# A minibinder against 50S ribosomal protein L30e

Target, L30e from the DPANN group: MAKKVEIGKEVTEIKKAIEVGKIVIGTQRTLKSLKLGRLKKIFLANNCPQRTKDDIEYYSKIANVEVVNLEEPNEELGTICKKQFSISVLSIPKEE

Starting binder, 64 residues: SPEDDEEQLLRRIRKLQAKIQRMRRLVRATSDPAERRRYRMMGRRYFNEKENASEELIDLEEEQ

This is the structural model for those sequences.
């Protein structure tokens, strides 16, 4: 089950992952990597579509991957990732 | 071209965002429950269209 996120802590984690180029952006990219067992952690925007949330939670439970429900909306995640569009799903891959 | 496709998707995303905001304003300005429900439904459909366009744009950028 996804847990509540303290403001700033999870965003700091995301920004660090972006800096080192270890971020997976988007629902389809995240689902693909999740099914392949390549993910450590998943972040969902607070307005992530419910069908997307259901799919992520289903596969993440099977793979035992932490899912975090952010306080931020998908528009803010787009800004954090320096994109001109909204992003509902972000994930961090496992260490190689 | 991928650059033209990206620009078209960005324009569509911006137009959909404006439509979503317009539906939010109509919901706030309308007291009739049936009309409020209709505006919320339209807003939800625009939101889903915007999500699909954003995912297409992500896929386009990752293919480059």
């Amino acid at each position: 089950m996804a847990k509540k996120v303290e403001i700033g802590k999870e965003v700091t984690e995301i920004k660090k992952a972006i800096e080192v180029g270890k971020i997976v952006i988007g629902t389809q990219r995240t689902l693909k990597s999740l099914k392949l067992g390549r993910l450590k952690k998943i972040f969902l925007a607070n307005n992530c579509p419910q069908r997307t949330k259901d799919d992520i939670e289903y596969y993440s439970k099977i793979a035992n991957v932490e899912v975090v429900n952010l306080e931020e909306p998908n528009e803010e995640l787009g800004t954090i990732c320096k994109k001109q569009f909204s992003i509902s799903v972000l994930s961090i891959p496992k260490e190689e | 071209s991928p650059e033209d496709d990206e620009e078209q998707l960005l324009r569509r995303i911006r137009k959909l965002q404006a439509k979503i905001q317009r539906m939010r304003r109509l919901v706030r300005a309308t007291s009739d429950p049936a009309e409020r429900r209709r505006y919320r439904m339209m807003g939800r459909r625009y939101f889903n269209e915007k999500e699909n366009a954003s995912e297409e744009l992500i896929d386009l950028e990752e293919e480059q």

The target site comprised helical residues Thr27 to Arg29, Arg51, Thr52 and Asn74, and loop residues Ile25, Gly26, Asn47, Pro49, Lys83 to Ser86 and Ser88. All structures and binding outcomes here were predictions, unsupported by any measurement.

## E55M and D59A

Binder Glu55, on helix 2, hydrogen-bonded to target Thr27 and the backbone of Thr27 and Gln28, while binder Asp59 grazed target Gln28 and Arg29. Predicted affinity decreased sharply, and the starting design remained the running best. No reliable pose emerged, perhaps because methionine could not replace the carboxylate's polar interactions.

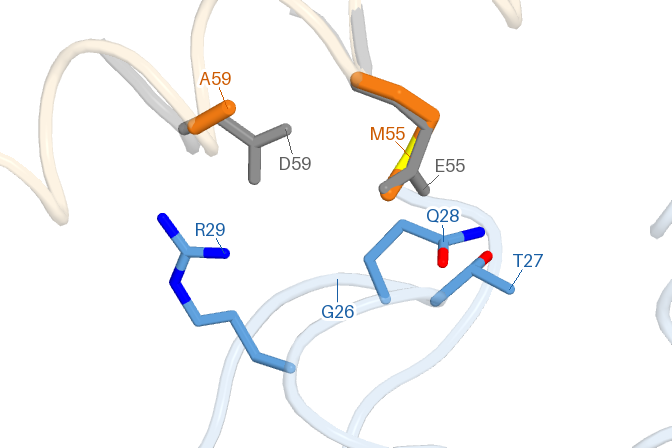
E55M and D59A on the earlier pose near target Gly26 to Arg29, with old side chains gray, new ones orange and target residues blue. Each close-up shows one of several predicted models, with close polar atoms joined by dashes; the discussion ignores those that don't recur across predictions.

## E55D and D59E

These replacements kept both charges, shortening the hydrogen-bonding Glu55 and lengthening the peripheral Asp59 of the binder. The variant was a poorer predicted binder. Asp55 rested against target Gln28 without the old hydrogen bonds, and Glu59 only brushed target Arg29. Among other changes, binder Glu51 traded target Asn74 and Pro49 for Thr27. The shorter acid may have lacked reach in this setting.

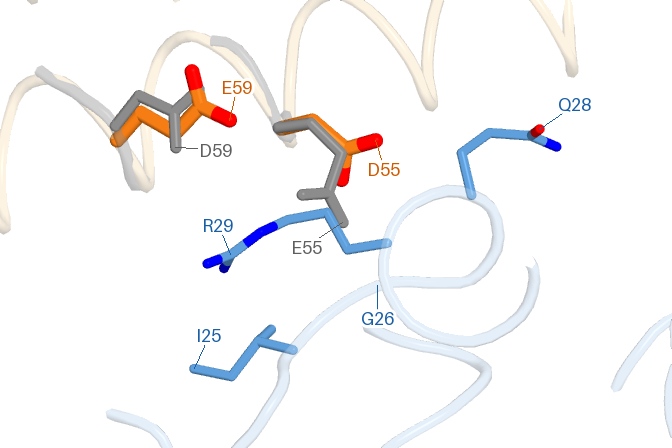
E55D and D59E near target Gln28 and Arg29, with the old binder overlaid on the new pose.

## F47A and E55Y

Binder Phe47 had lain against target Asn47 and Pro49, and Glu55 had bonded to target Thr27 and Gln28. A large decrease in predicted affinity followed. The binder could not be placed with confidence; losing the ring at 47, adding one at 55, or both could have been responsible.

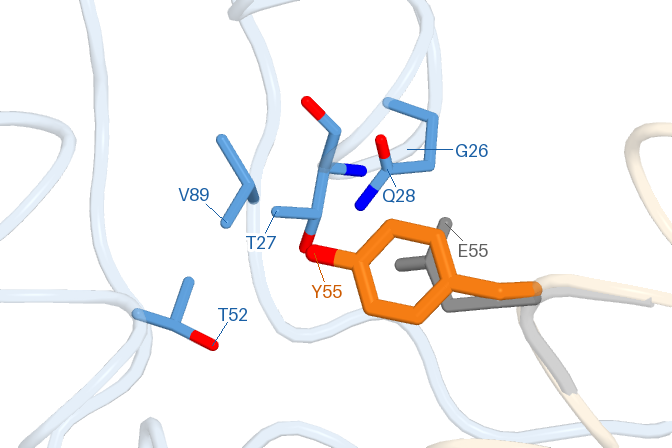
E55Y on the earlier pose, near target Gly26, Thr27 and Gln28.

## L57R and E62G

Binder Leu57 had contacted target Phe85, and binder Glu62 target Arg29. This was a far poorer predicted binder, with no dependable pose. Arginine put charge at a hydrophobic contact and glycine may have loosened the helix end, but their effects were not separated.

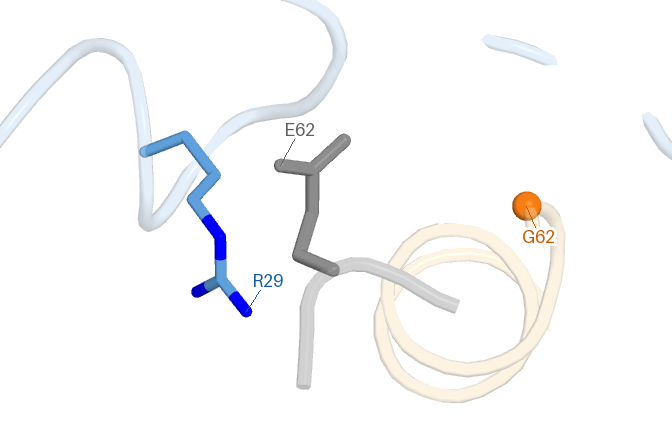
E62G on the earlier pose, beside target Arg29.

## I58S and D59Y

Binder Ile58 had sat against target Ile25 and Phe85, with Asp59 at the fringe of target Gln28 and Arg29. Predicted affinity decreased steeply, and the docking became uncertain. Serine was plausibly too short to fill the space, while tyrosine removed an acid near the target's arginine.

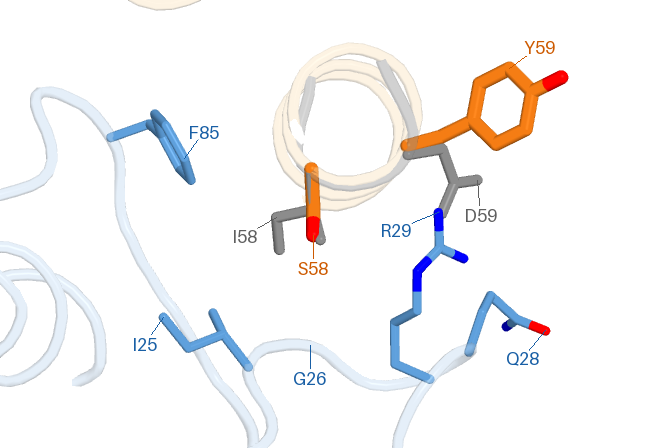
I58S and D59Y on the earlier pose, near target Ile25, Arg29 and Phe85.

## M41D

Binder Met41, on helix 2, had no lasting contact with the target. Predicted affinity was essentially unchanged, and the replacement was not kept. Asp41 found no partner either, which probably explained the indifference, although binder Ile13 gained contact with target Phe85.

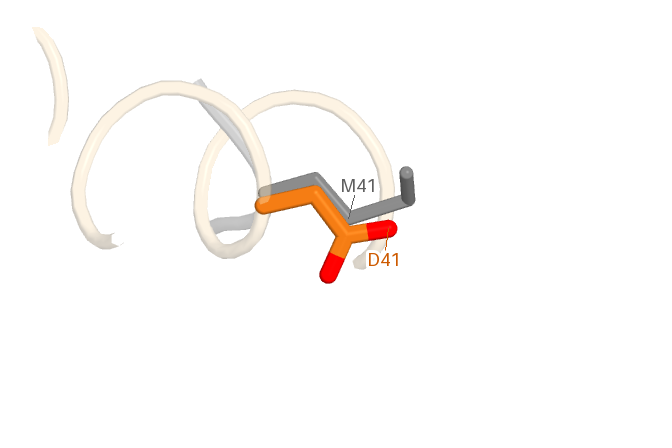
M41D, with no target residue near enough to draw.

## L10F and E61K

Binder Leu10, on helix 1, had touched target Gln84, while Glu61 formed a salt bridge with target Lys83 and leaned on Phe85. The pair gave a much poorer predicted binder that lacked a credible pose. Repulsion between the lysines was a possible cause, as was the bulk of phenylalanine.

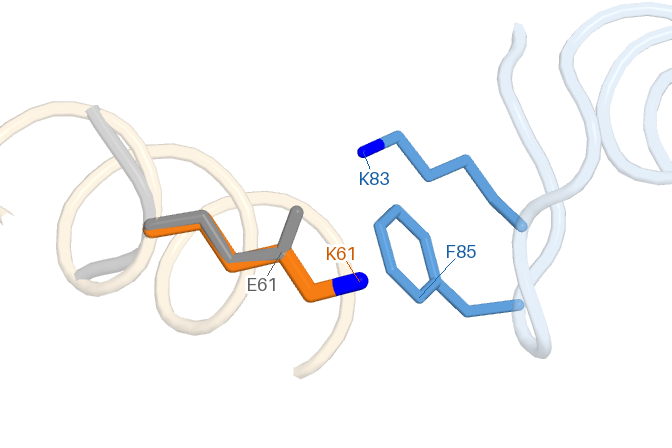
E61K on the earlier pose, near target Lys83 and Phe85.

## R44F

Binder Arg44, on helix 2, had no persistent target partner. Predicted affinity increased, and the variant became the running best. Phe44 settled against target Pro49 and Arg51, where a neutral ring probably suited the proline and avoided like charges. The pose shifted: binder Gln17 and Lys50 gained hydrogen bonds to target Ser86, while binder Glu51 released target Pro49, Asn74 and Ser88.

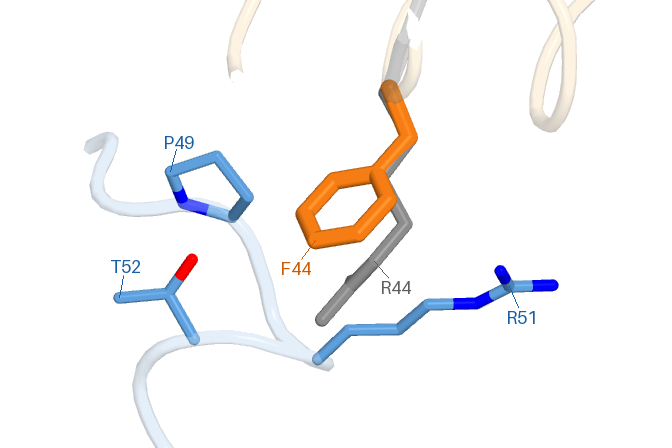
R44F near target Pro49, Arg51 and Thr52, with the old binder overlaid on the new pose.

## Q17R and E51R

In the running best, binder Gln17 hydrogen-bonded to target Ser86, and binder Glu51 to target Thr27. With arginines there, predicted affinity decreased greatly and no trustworthy pose remained. Arginine's side chain is long and cannot readily accept hydrogen bonds, so it may have fitted these polar sites badly.

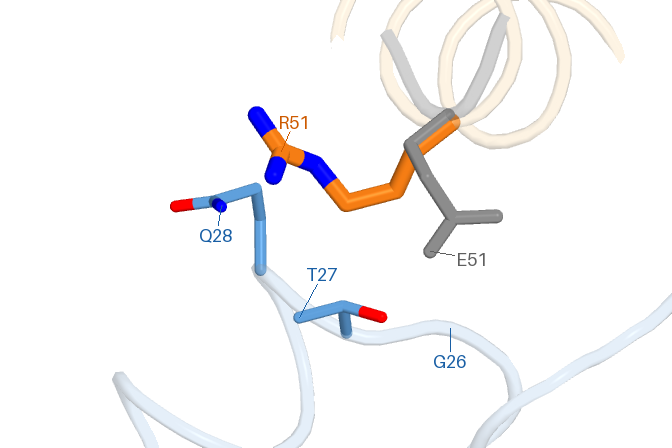
E51R on the earlier pose, near target Gly26, Thr27 and Gln28.

## L10M and E55L

Binder Leu10 still touched target Gln84, and Glu55 now met target Gly26 and bonded to the backbone of Thr27 through Arg29. The result was a far poorer predicted binder. Its placement was unresolved, possibly because leucine offered nothing to this polar patch.

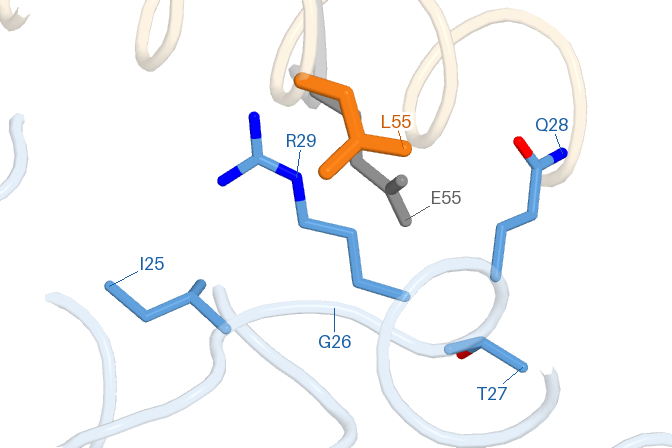
E55L beside target Ile25 to Arg29.

## E55Y

Binder Glu55, bonded to the target backbone at Thr27 through Arg29, was replaced alone. Predicted affinity decreased markedly, leaving no convincing pose. Here the loss belonged to position 55, suggesting that a bulky, uncharged ring could not substitute for the acid.

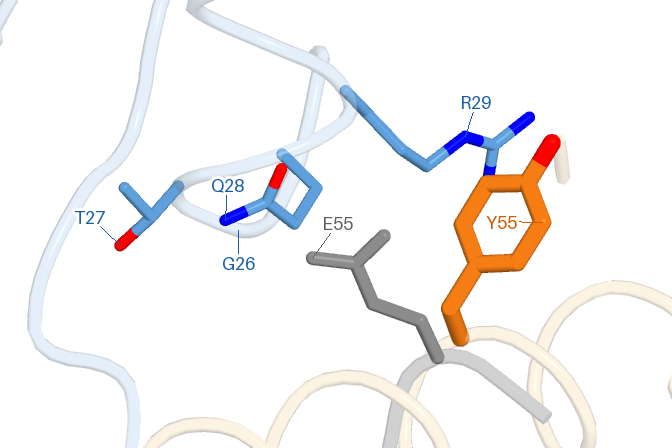
E55Y beside target Gly26 to Arg29.

## F44L and E55L

Binder Phe44 had covered target Pro49 and Arg51, and Glu55 had engaged target Gly26 to Arg29. The double leucine variant was a much poorer predicted binder, without a settled pose. Losing the acid may have sufficed, so leucine at 44 could not be judged.

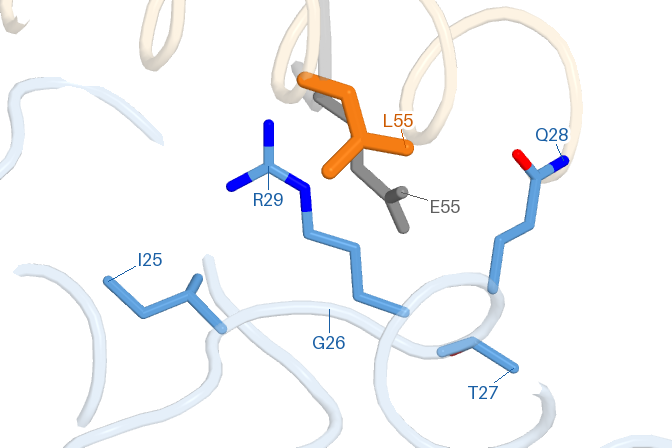
E55L near target Ile25 to Arg29.

## D59L

Binder Asp59 formed a salt bridge with target Arg29 in the running best. Its replacement brought a large decrease in predicted affinity. Leu59 made no stable contact, and binder Ile58 also lost touch with Arg29. The charge pair had probably helped hold that arginine against the binder.

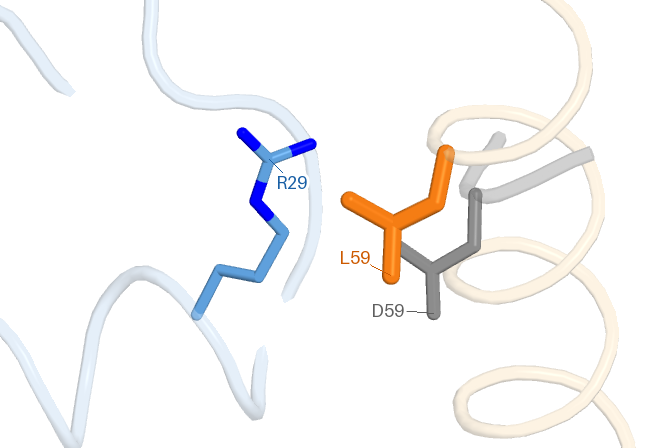
D59L beside target Arg29.

## F44W and I58D

Binder Phe44 had rested on target Pro49 and Arg51, and Ile58 on target Ile25, Arg29 and Phe85. Predicted affinity decreased drastically, and no pose was well supported. A short, charged aspartate may have been costly to bury, or tryptophan too large.

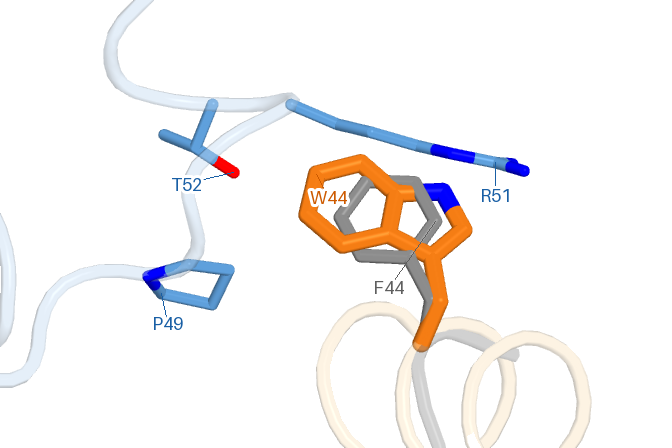
F44W on the earlier pose, near target Pro49, Arg51 and Thr52.

## L57V and I58Q

Binder Leu57 and Ile58 both touched target Phe85, the latter also reaching Ile25 and Arg29. This variant was a better predicted binder and became the running best. Val57 stayed on Phe85, while Gln58 kept isoleucine's contacts and added hydrogen bonds to target Arg29 and the Ile25 backbone. Those may have outweighed binder Glu55's lost hold on target Gly26 and the Thr27 and Gln28 backbone, though valine could also have contributed.

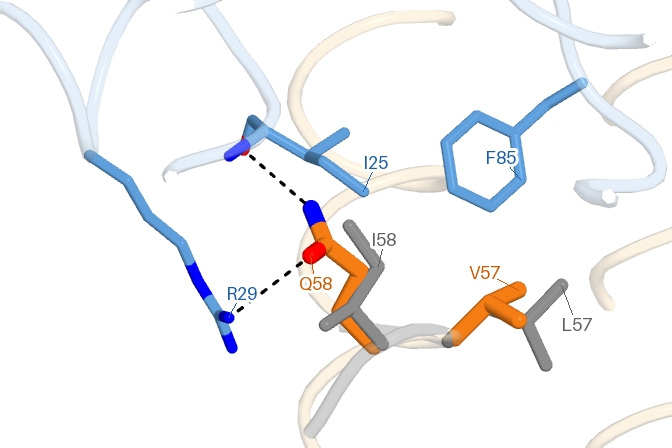
L57V and I58Q near target Ile25, Arg29 and Phe85.

## S54A and E55D

Binder Ser54 lay against target Phe85, and Glu55 by now only skimmed target Gln28 and Arg29. Predicted affinity increased, and both replacements entered the running best. Ala54 retained the Phe85 contact, and Asp55 formed a salt bridge with Arg29. Alanine likely suited both the helix and the ring. E55D had earlier been part of a poorer variant, so its value may have depended on its neighbours, or the gain came from alanine.

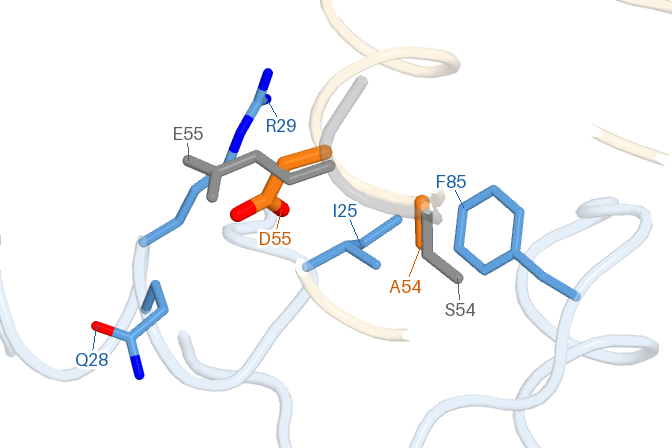
S54A and E55D near target Ile25, Gln28, Arg29 and Phe85.

## The resulting design

The overall best carried R44F, S54A, E55D, L57V and I58Q. It was a far better predicted binder than the start, with a confidently modelled interface.

Final sequence: SPEDDEEQLLRRIRKLQAKIQRMRRLVRATSDPAERRRYRMMGFRYFNEKENAADEVQDLEEEQ

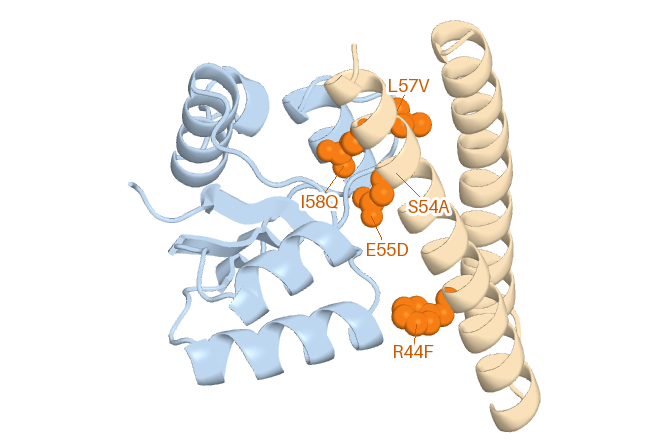
The whole final complex, with the target pale blue, the binder pale orange and side chains that differ from the start as orange spheres.

## What the predictions favored

The predictions favored acids around target Arg29, supplied by binder Asp55, Asp59 and Glu62, with Glu61 facing target Lys83. Nonpolar side chains suited two patches: binder Phe44 and Phe47 on target Pro49, and binder Ile13, Ala54 and Val57 on target Phe85. Binder Gln58 combined packing with hydrogen bonding at target Ile25 and Arg29. Further polar links ran from binder Gln17 and Lys50 to target Ser86, and from binder Glu51 to target Thr27.

Single replacements gave the firmest guidance: phenylalanine at binder position 44, no tyrosine at 55 and no leucine at 59. Paired replacements argued more tentatively against other hydrophobic residues at 55, short polar residues at 58, stripping the side chains from 47 or 62, and positive charge at 17, 51, 57 or 61.